User: A tryptophan on one of the target's helices sits in this binding site, among other aromatic and aliphatic side chains. The target is a DUF5662 family protein from Fictibacillus, possibly just one domain of it.

Target sequence: MPAYGKYLLYIFEHKLNVFIECWKLGLYVQAFTHDLSKLHPAEFFTYAKKFYSDEKPSEVEWQYAWLHHQHHNKHHWNYWVVDQLKREAVPIPRKFILEMICDYKSISRR

Starting minibinder: QSPEERYEAEDQAALAERKELIRKAAGDDPAIAEAAIDQLQRMVVNGRLIPRSPKSRRSFQEFDAML

Here is the predicted structure of the unmutated complex.
Amino acid sequence: MPAYGKYLLYIFEHKLNVFIECWKLGLYVQAFTHDLSKLHPAEFFTYAKKFYSDEKPSEVEWQYAWLHHQHHNKHHWNYWVVDQLKREAVPIPRKFILEMICDYKSISRR
Amino acid sequence: QSPEERYEAEDQAALAERKELIRKAAGDDPAIAEAAIDQLQRMVVNGRLIPRSPKSRRSFQEFDAML
Repeated sequence: MPAYGKYLLYIFEHKLNVFIECWKLGLYVQAFTHDLSKLHPAEFFTYAKKFYSDEKPSEVEWQYAWLHHQHHNKHHWNYWVVDQLKREAVPIPRKFILEMICDYKSISRR
Repeated sequence: QSPEERYEAEDQAALAERKELIRKAAGDDPAIAEAAIDQLQRMVVNGRLIPRSPKSRRSFQEFDAML
């Protein structure tokens, strides 16, 4: 079970770093809510296996976890896709582009 | 060059452009950052973040999953 513990520690460290960046930009709600879905059972166990375990999830398990994540997080482009086949999407509200940038900054600070 | 190979090349170019625009948007110069945000928005509405090649789907997902 070290994969689950390692992933949980990653989640808290990541959320703290994103919190700092979001707060600087006045994104006070997103500072708290960023990536909360990673703690949901639909994502947590599969993501932990994907990144912290030698035994990887099946492709279908991964696809379900990723679909859950992108459908619950407005800072992902896929949330705003209207029609996948026609390749149509709507403009992303600015605060969620900014959250995406905060996400990138927090990863690159490592 | 087959149509699939063209689509793969176009998809990888779009992924590279997205990565560069995010880096610029995260930078210290507000004017460059704002221009990069505007360009990212244009990529979204033009459908360039949705891969056309099946081979590109994994690399797009892996990049998106990092964010």

How do the two fit together?

Model: The binder's three helices and their loops lie around that tryptophan, the target's Trp77. Binder helix 1 reaches target Ile101 and Tyr104, helix 2 meets Pro91, Ile92 and Ile97, and helix 3 rests on Trp66. All structures and binding effects here are computed, not measured. Each trial mutates the template, meaning the best binder so far.

User: What does Leu40 to Ser, in helix 2, do?

Model: Predicted binding is greatly reduced. Leu40 lies against the target's Trp77, and with serine no reliable binding arrangement emerges. A small polar side chain probably cannot replace that hydrophobic bulk.

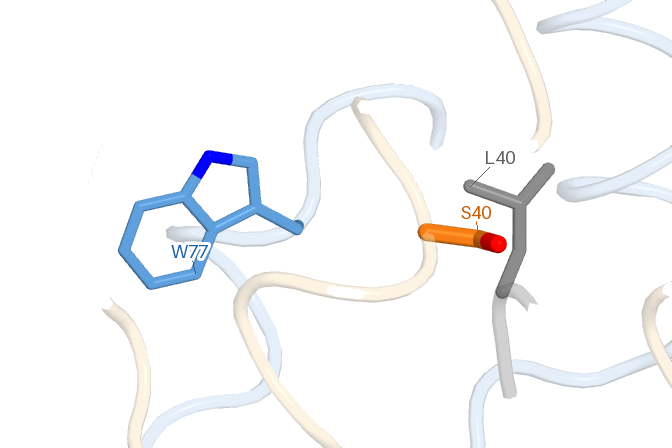
Leu40 to Ser beside Trp77, with the old side chain gray, the new one orange and target residues blue. Throughout, dashed lines are the polar contacts of just the one model drawn; a bond that most other predictions lack is treated as absent in the text.

User: And Gln41 to Val, Val44 to Ala and Arg58 to Lys together?

Model: That design ranks worse. Val41 touches the target's Ile97 but gives up glutamine's contacts with Pro91 and Ile92, including a hydrogen bond to the Ile92 backbone. Ala44 also loses Ile92, while position 58 stays marginal. Loosening the hold on this target loop may be the cost, though no mutation is isolated.

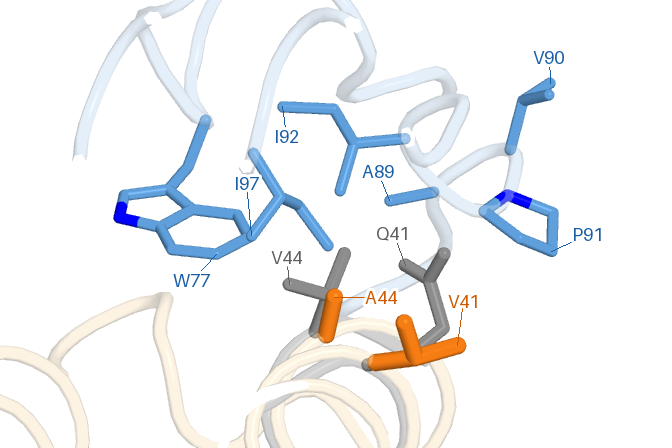
Val44 to Ala and Gln41 to Val near target Trp77, Pro91, Ile92 and Ile97.

User: What about Asp64 to Glu, in helix 3?

Model: Predicted binding is essentially unchanged. Aspartate touches the target's Trp66 and makes a backbone hydrogen bond with His76. The longer glutamate hydrogen-bonds to both His76 and Trp77, but the extra reach brings no clear benefit, so the template stays.

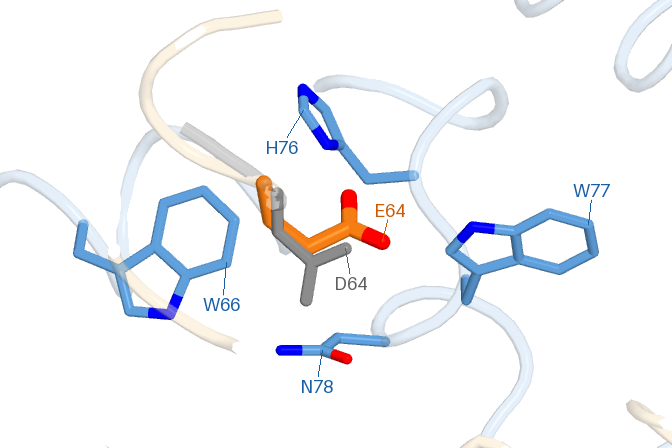
Asp64 to Glu with target Trp66, His76 and Trp77.

User: How does Leu21 to Ala, in helix 1, fare?

Model: It is predicted to bind worse. Leu21 has no lasting target contact, whereas Ala21 meets the target's Trp77 in a different binding pose. The leucine may help support the original arrangement.

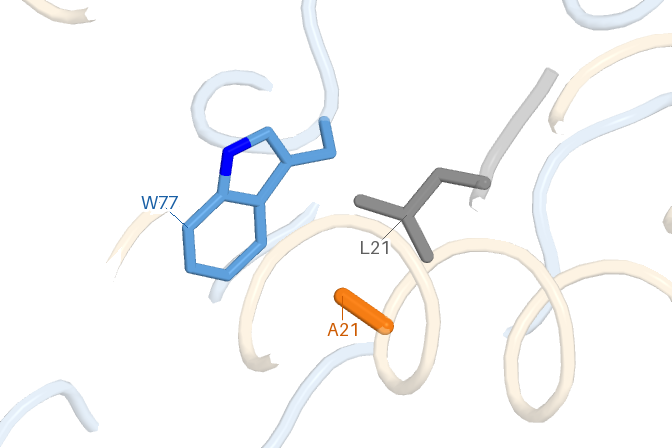
Leu21 to Ala near target Trp77, with the old binder laid onto the new pose.

User: Suppose Arg18 to Asn, Gln41 to Trp and Asp64 to Leu are combined?

Model: This is expected to be a far weaker binder, with no dependable pose. The original residues touch the target's Trp77, Ile92 and His76, respectively. The mutations shorten one side chain and make two polar ones hydrophobic, disturbing all three helices, so blame cannot be assigned.

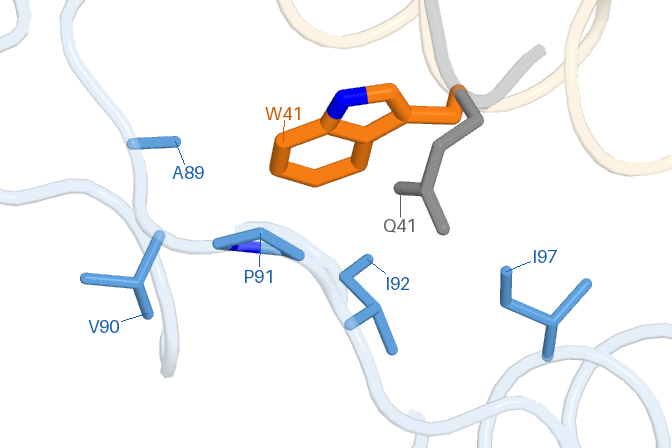
Gln41 to Trp near target Pro91, Ile92 and Ile97.

User: What comes of Gly27 to Ser, Leu40 to Tyr and Asp64 to Glu?

Model: Predicted binding is improved, and this becomes the template. Position 40 trades the target's Trp77 for Ile97 and Met100, a hydrophobic surface suited to an aromatic ring. Glu64 again hydrogen-bonds to target His76 and Trp77, and Ser27 stays off the interface. Since Glu64 alone is neutral, Tyr40 is the likeliest contributor, although this trial does not isolate it.

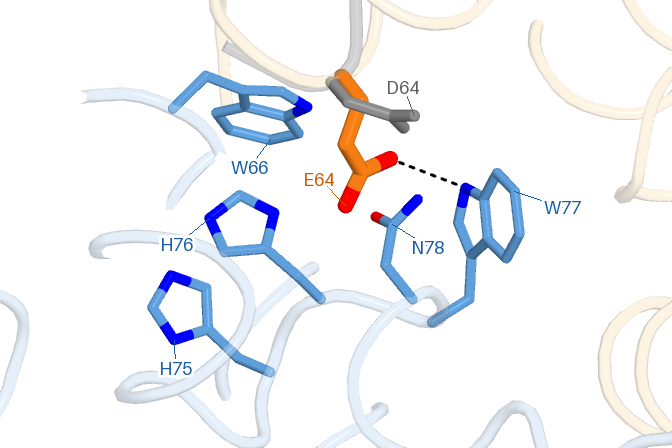
Asp64 to Glu among target Trp66, His76 and Trp77.

User: Does Arg23 to Gln, in helix 1, matter?

Model: It ranks about the same and is not kept. Both side chains only graze the target's Tyr104, so the charge seems dispensable.

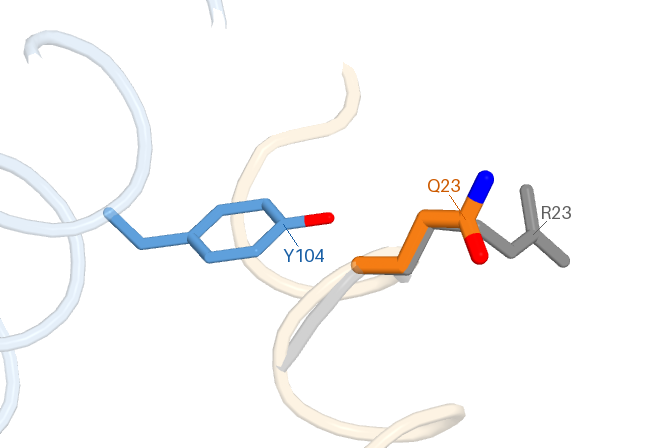
Arg23 to Gln beside target Tyr104.

User: And Arg18 to Tyr, on the same helix?

Model: The design is predicted to bind better, and Tyr18 joins the template. Arg18 by now only brushes the target's Trp77 and Met100, whereas tyrosine settles against Trp77. Ring-to-ring packing plausibly helps, as may the binder's Tyr40 now reaching target Ile92.

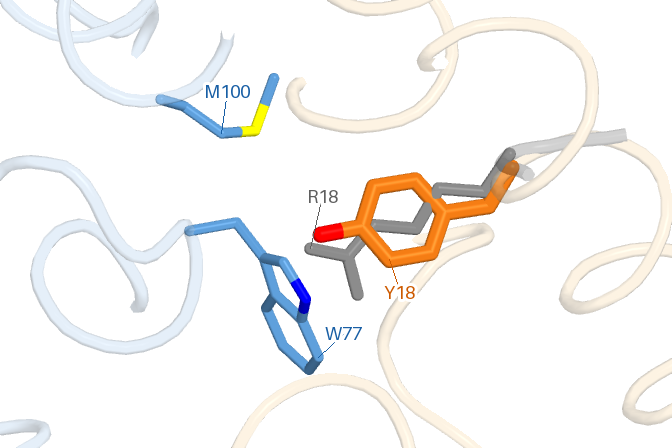
Arg18 to Tyr with target Trp77 and Met100.

User: What about Pro3 to Glu, Ala9 to Glu and Ala31 to Ser?

Model: Predicted binding holds level, so the template stands. None of these positions in helices 1 and 2 engages the target before or after, which probably explains their tolerance of polar residues.

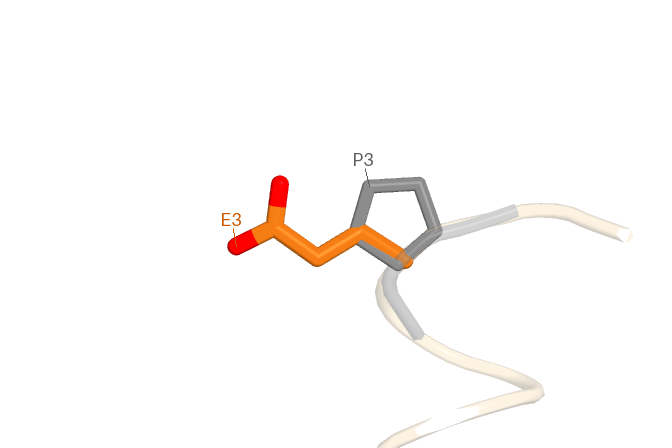
Pro3 to Glu, with no target residue close enough to draw.

User: How about Ile50 to Tyr, in the loop after helix 2?

Model: It ranks worse. Isoleucine nestles against the target's Val81, Gln84 and Arg87, with a backbone hydrogen bond to Arg87. Tyrosine gains target Trp77 and a hydrogen bond to Gln84, but loses Val81 and the backbone bond. The binder's Tyr18 also leaves Trp77, suggesting that the larger ring unsettles its surroundings.

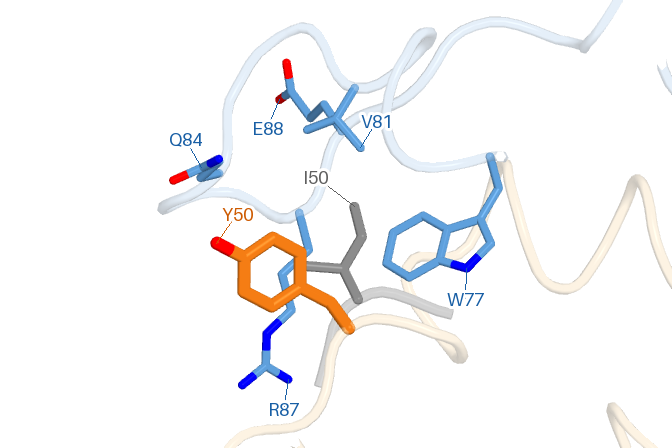
Ile50 to Tyr among target Trp77, Val81, Gln84 and Arg87.

User: What does Phe60 to Tyr, in helix 3, do?

Model: Predicted binding is much the same, and the template stays. Either ring merely skims the target's Trp77, and the added hydroxyl finds no target partner.

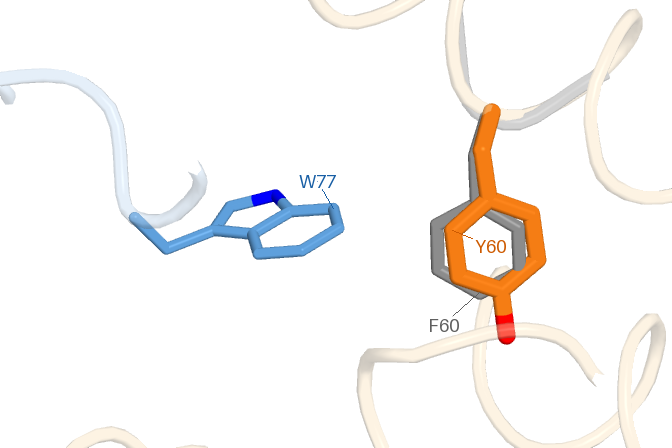
Phe60 to Tyr near target Trp77.

User: And Ile37 to Val, in helix 2?

Model: It ranks about equally and is not carried forward. The shorter valine keeps the target's Ile97 but loses Ile101, so a slightly smaller branched residue appears sufficient.

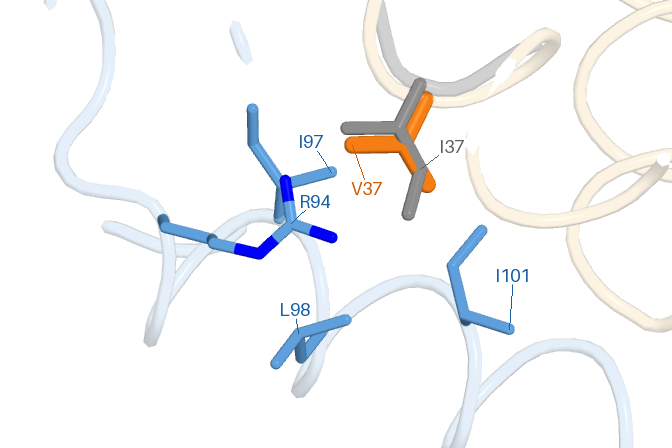
Ile37 to Val beside target Ile97 and Ile101.

User: What happens with Ala25 to Leu, in helix 1?

Model: It is expected to be a weaker binder. Both residues touch the target's Ile101, but with leucine the binder's Tyr18 loses target Trp77, and Gln61 loses its hydrogen bond to target Trp62. Extra bulk may nudge the binder out of place.

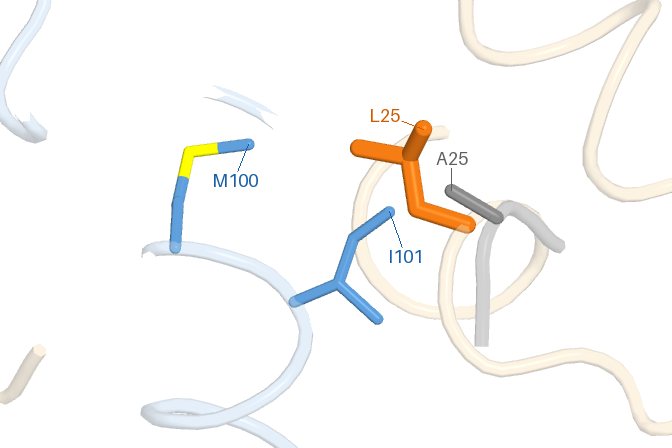
Ala25 to Leu near target Met100 and Ile101.

User: How do Ala26 to Val, Ile37 to His and Arg58 to Ile fare together?

Model: The combination is predicted to bind far worse. Val26 keeps the target's Tyr104 and Lys105, His37 loses Ile97, and Ile58 forfeits a salt bridge to Glu59. Binder Glu64 and Ala65 also leave target Trp66. Polar histidine on a hydrophobic patch or crowding at position 26 could be responsible, but the effects cannot be separated.

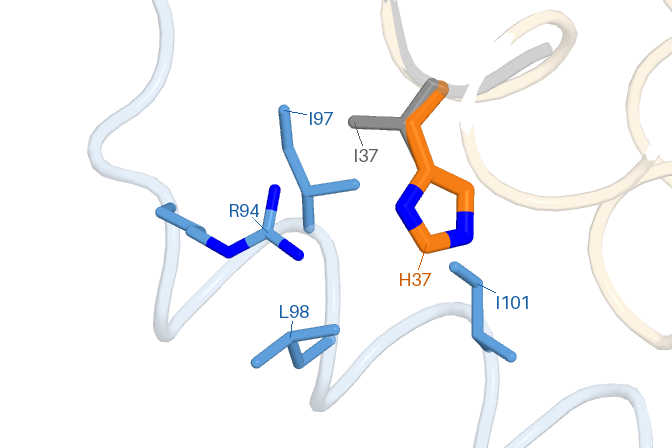
Ile37 to His among target Arg94, Ile97, Leu98 and Ile101.

User: What about Met66 to Ala, in helix 3?

Model: Predicted binding is effectively unchanged, leaving the template as it is. Both residues are at the fringe of the target's Ile107, so methionine's length seems to add little.

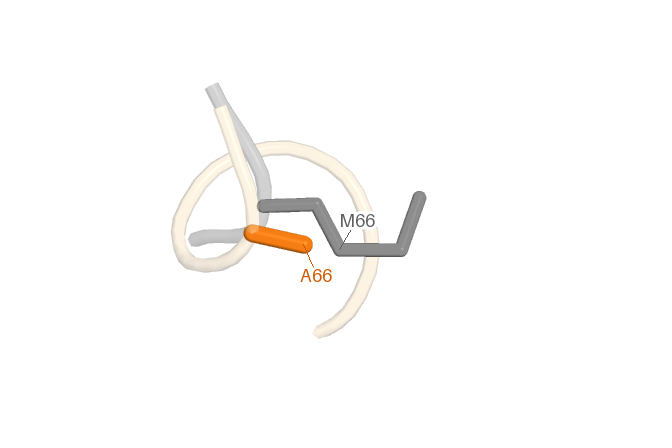
Met66 to Ala, with no target residue close enough to draw.

User: And Tyr18 to Val, Arg23 to Phe and Arg58 to Val?

Model: They rank about level with the template, which stays. Val18 loses the target's Trp77, Val58 loses the Glu59 salt bridge, and Phe23 only grazes Tyr104. Binder Tyr40 and Phe63 now lie against Trp77, perhaps compensating, so Tyr18 is not indispensable.

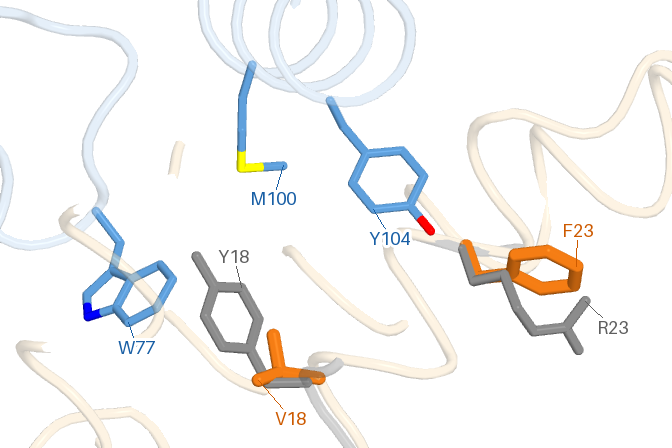
Tyr18 to Val and Arg23 to Phe near target Trp77, Met100 and Tyr104.

User: What of Val45 to Leu, Arg58 to Glu and Leu67 to Ile?

Model: Predicted binding shows no clear change, and none is kept. Leu45 adds the target's Val90 to its Pro91 contact, Ile67 slips off Tyr104, and Glu58 loses the Glu59 salt bridge. A new bridge between binder Glu62 and target Lys50 may help offset the losses.

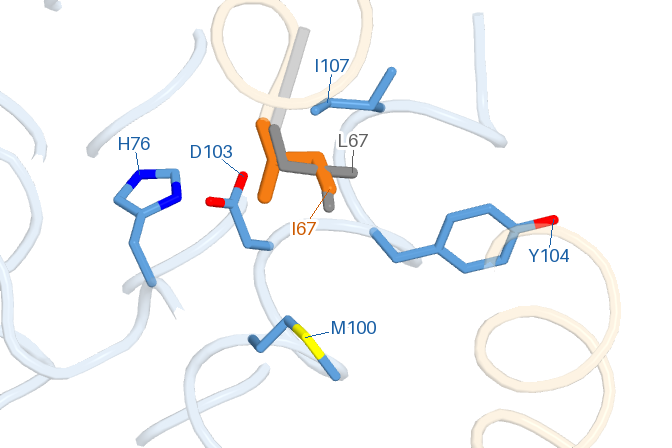
Leu67 to Ile near target His76, Asp103, Tyr104 and Ile107.

User: Which design is best overall?

Model: The template carrying Arg18 to Tyr, Gly27 to Ser, Leu40 to Tyr and Asp64 to Glu. It ranks far better than the start, with a confidently modelled interface.

Its sequence: QSPEERYEAEDQAALAEYKELIRKAASDDPAIAEAAIDQYQRMVVNGRLIPRSPKSRRSFQEFEAML

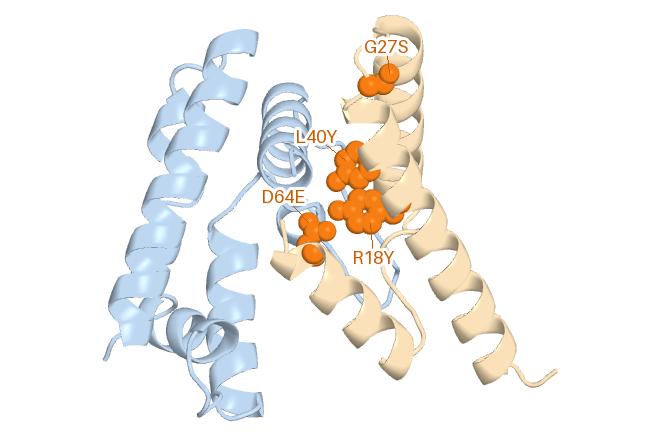
The whole final complex, with the target pale blue, the binder pale orange and side chains that differ from the start as orange spheres.

User: What does this target want from a binder?

Model: The predictions favor hydrophobic cover for the target's Trp77, here from binder Tyr18 and Leu49, and a large side chain at position 40, where tyrosine spans target Ile92, Ile97 and Met100. They also favor small alanine at 25 and branched aliphatic residues at 37 and 50.

The favored design adds polar anchors: binder Gln41 to the backbone of target Ile92, Glu34 to Arg94, the binder loop's backbone to Arg87, and an acidic residue at 64 by His76. Positions 23, 58, 60 and 66 appear more forgiving.

The predictions argue against serine at 40, alanine at 21, leucine at 25 and tyrosine at 50. Less certainly, because the evidence comes from combined mutations, they discourage replacing Gln41, shrinking Val44 or putting histidine at 37.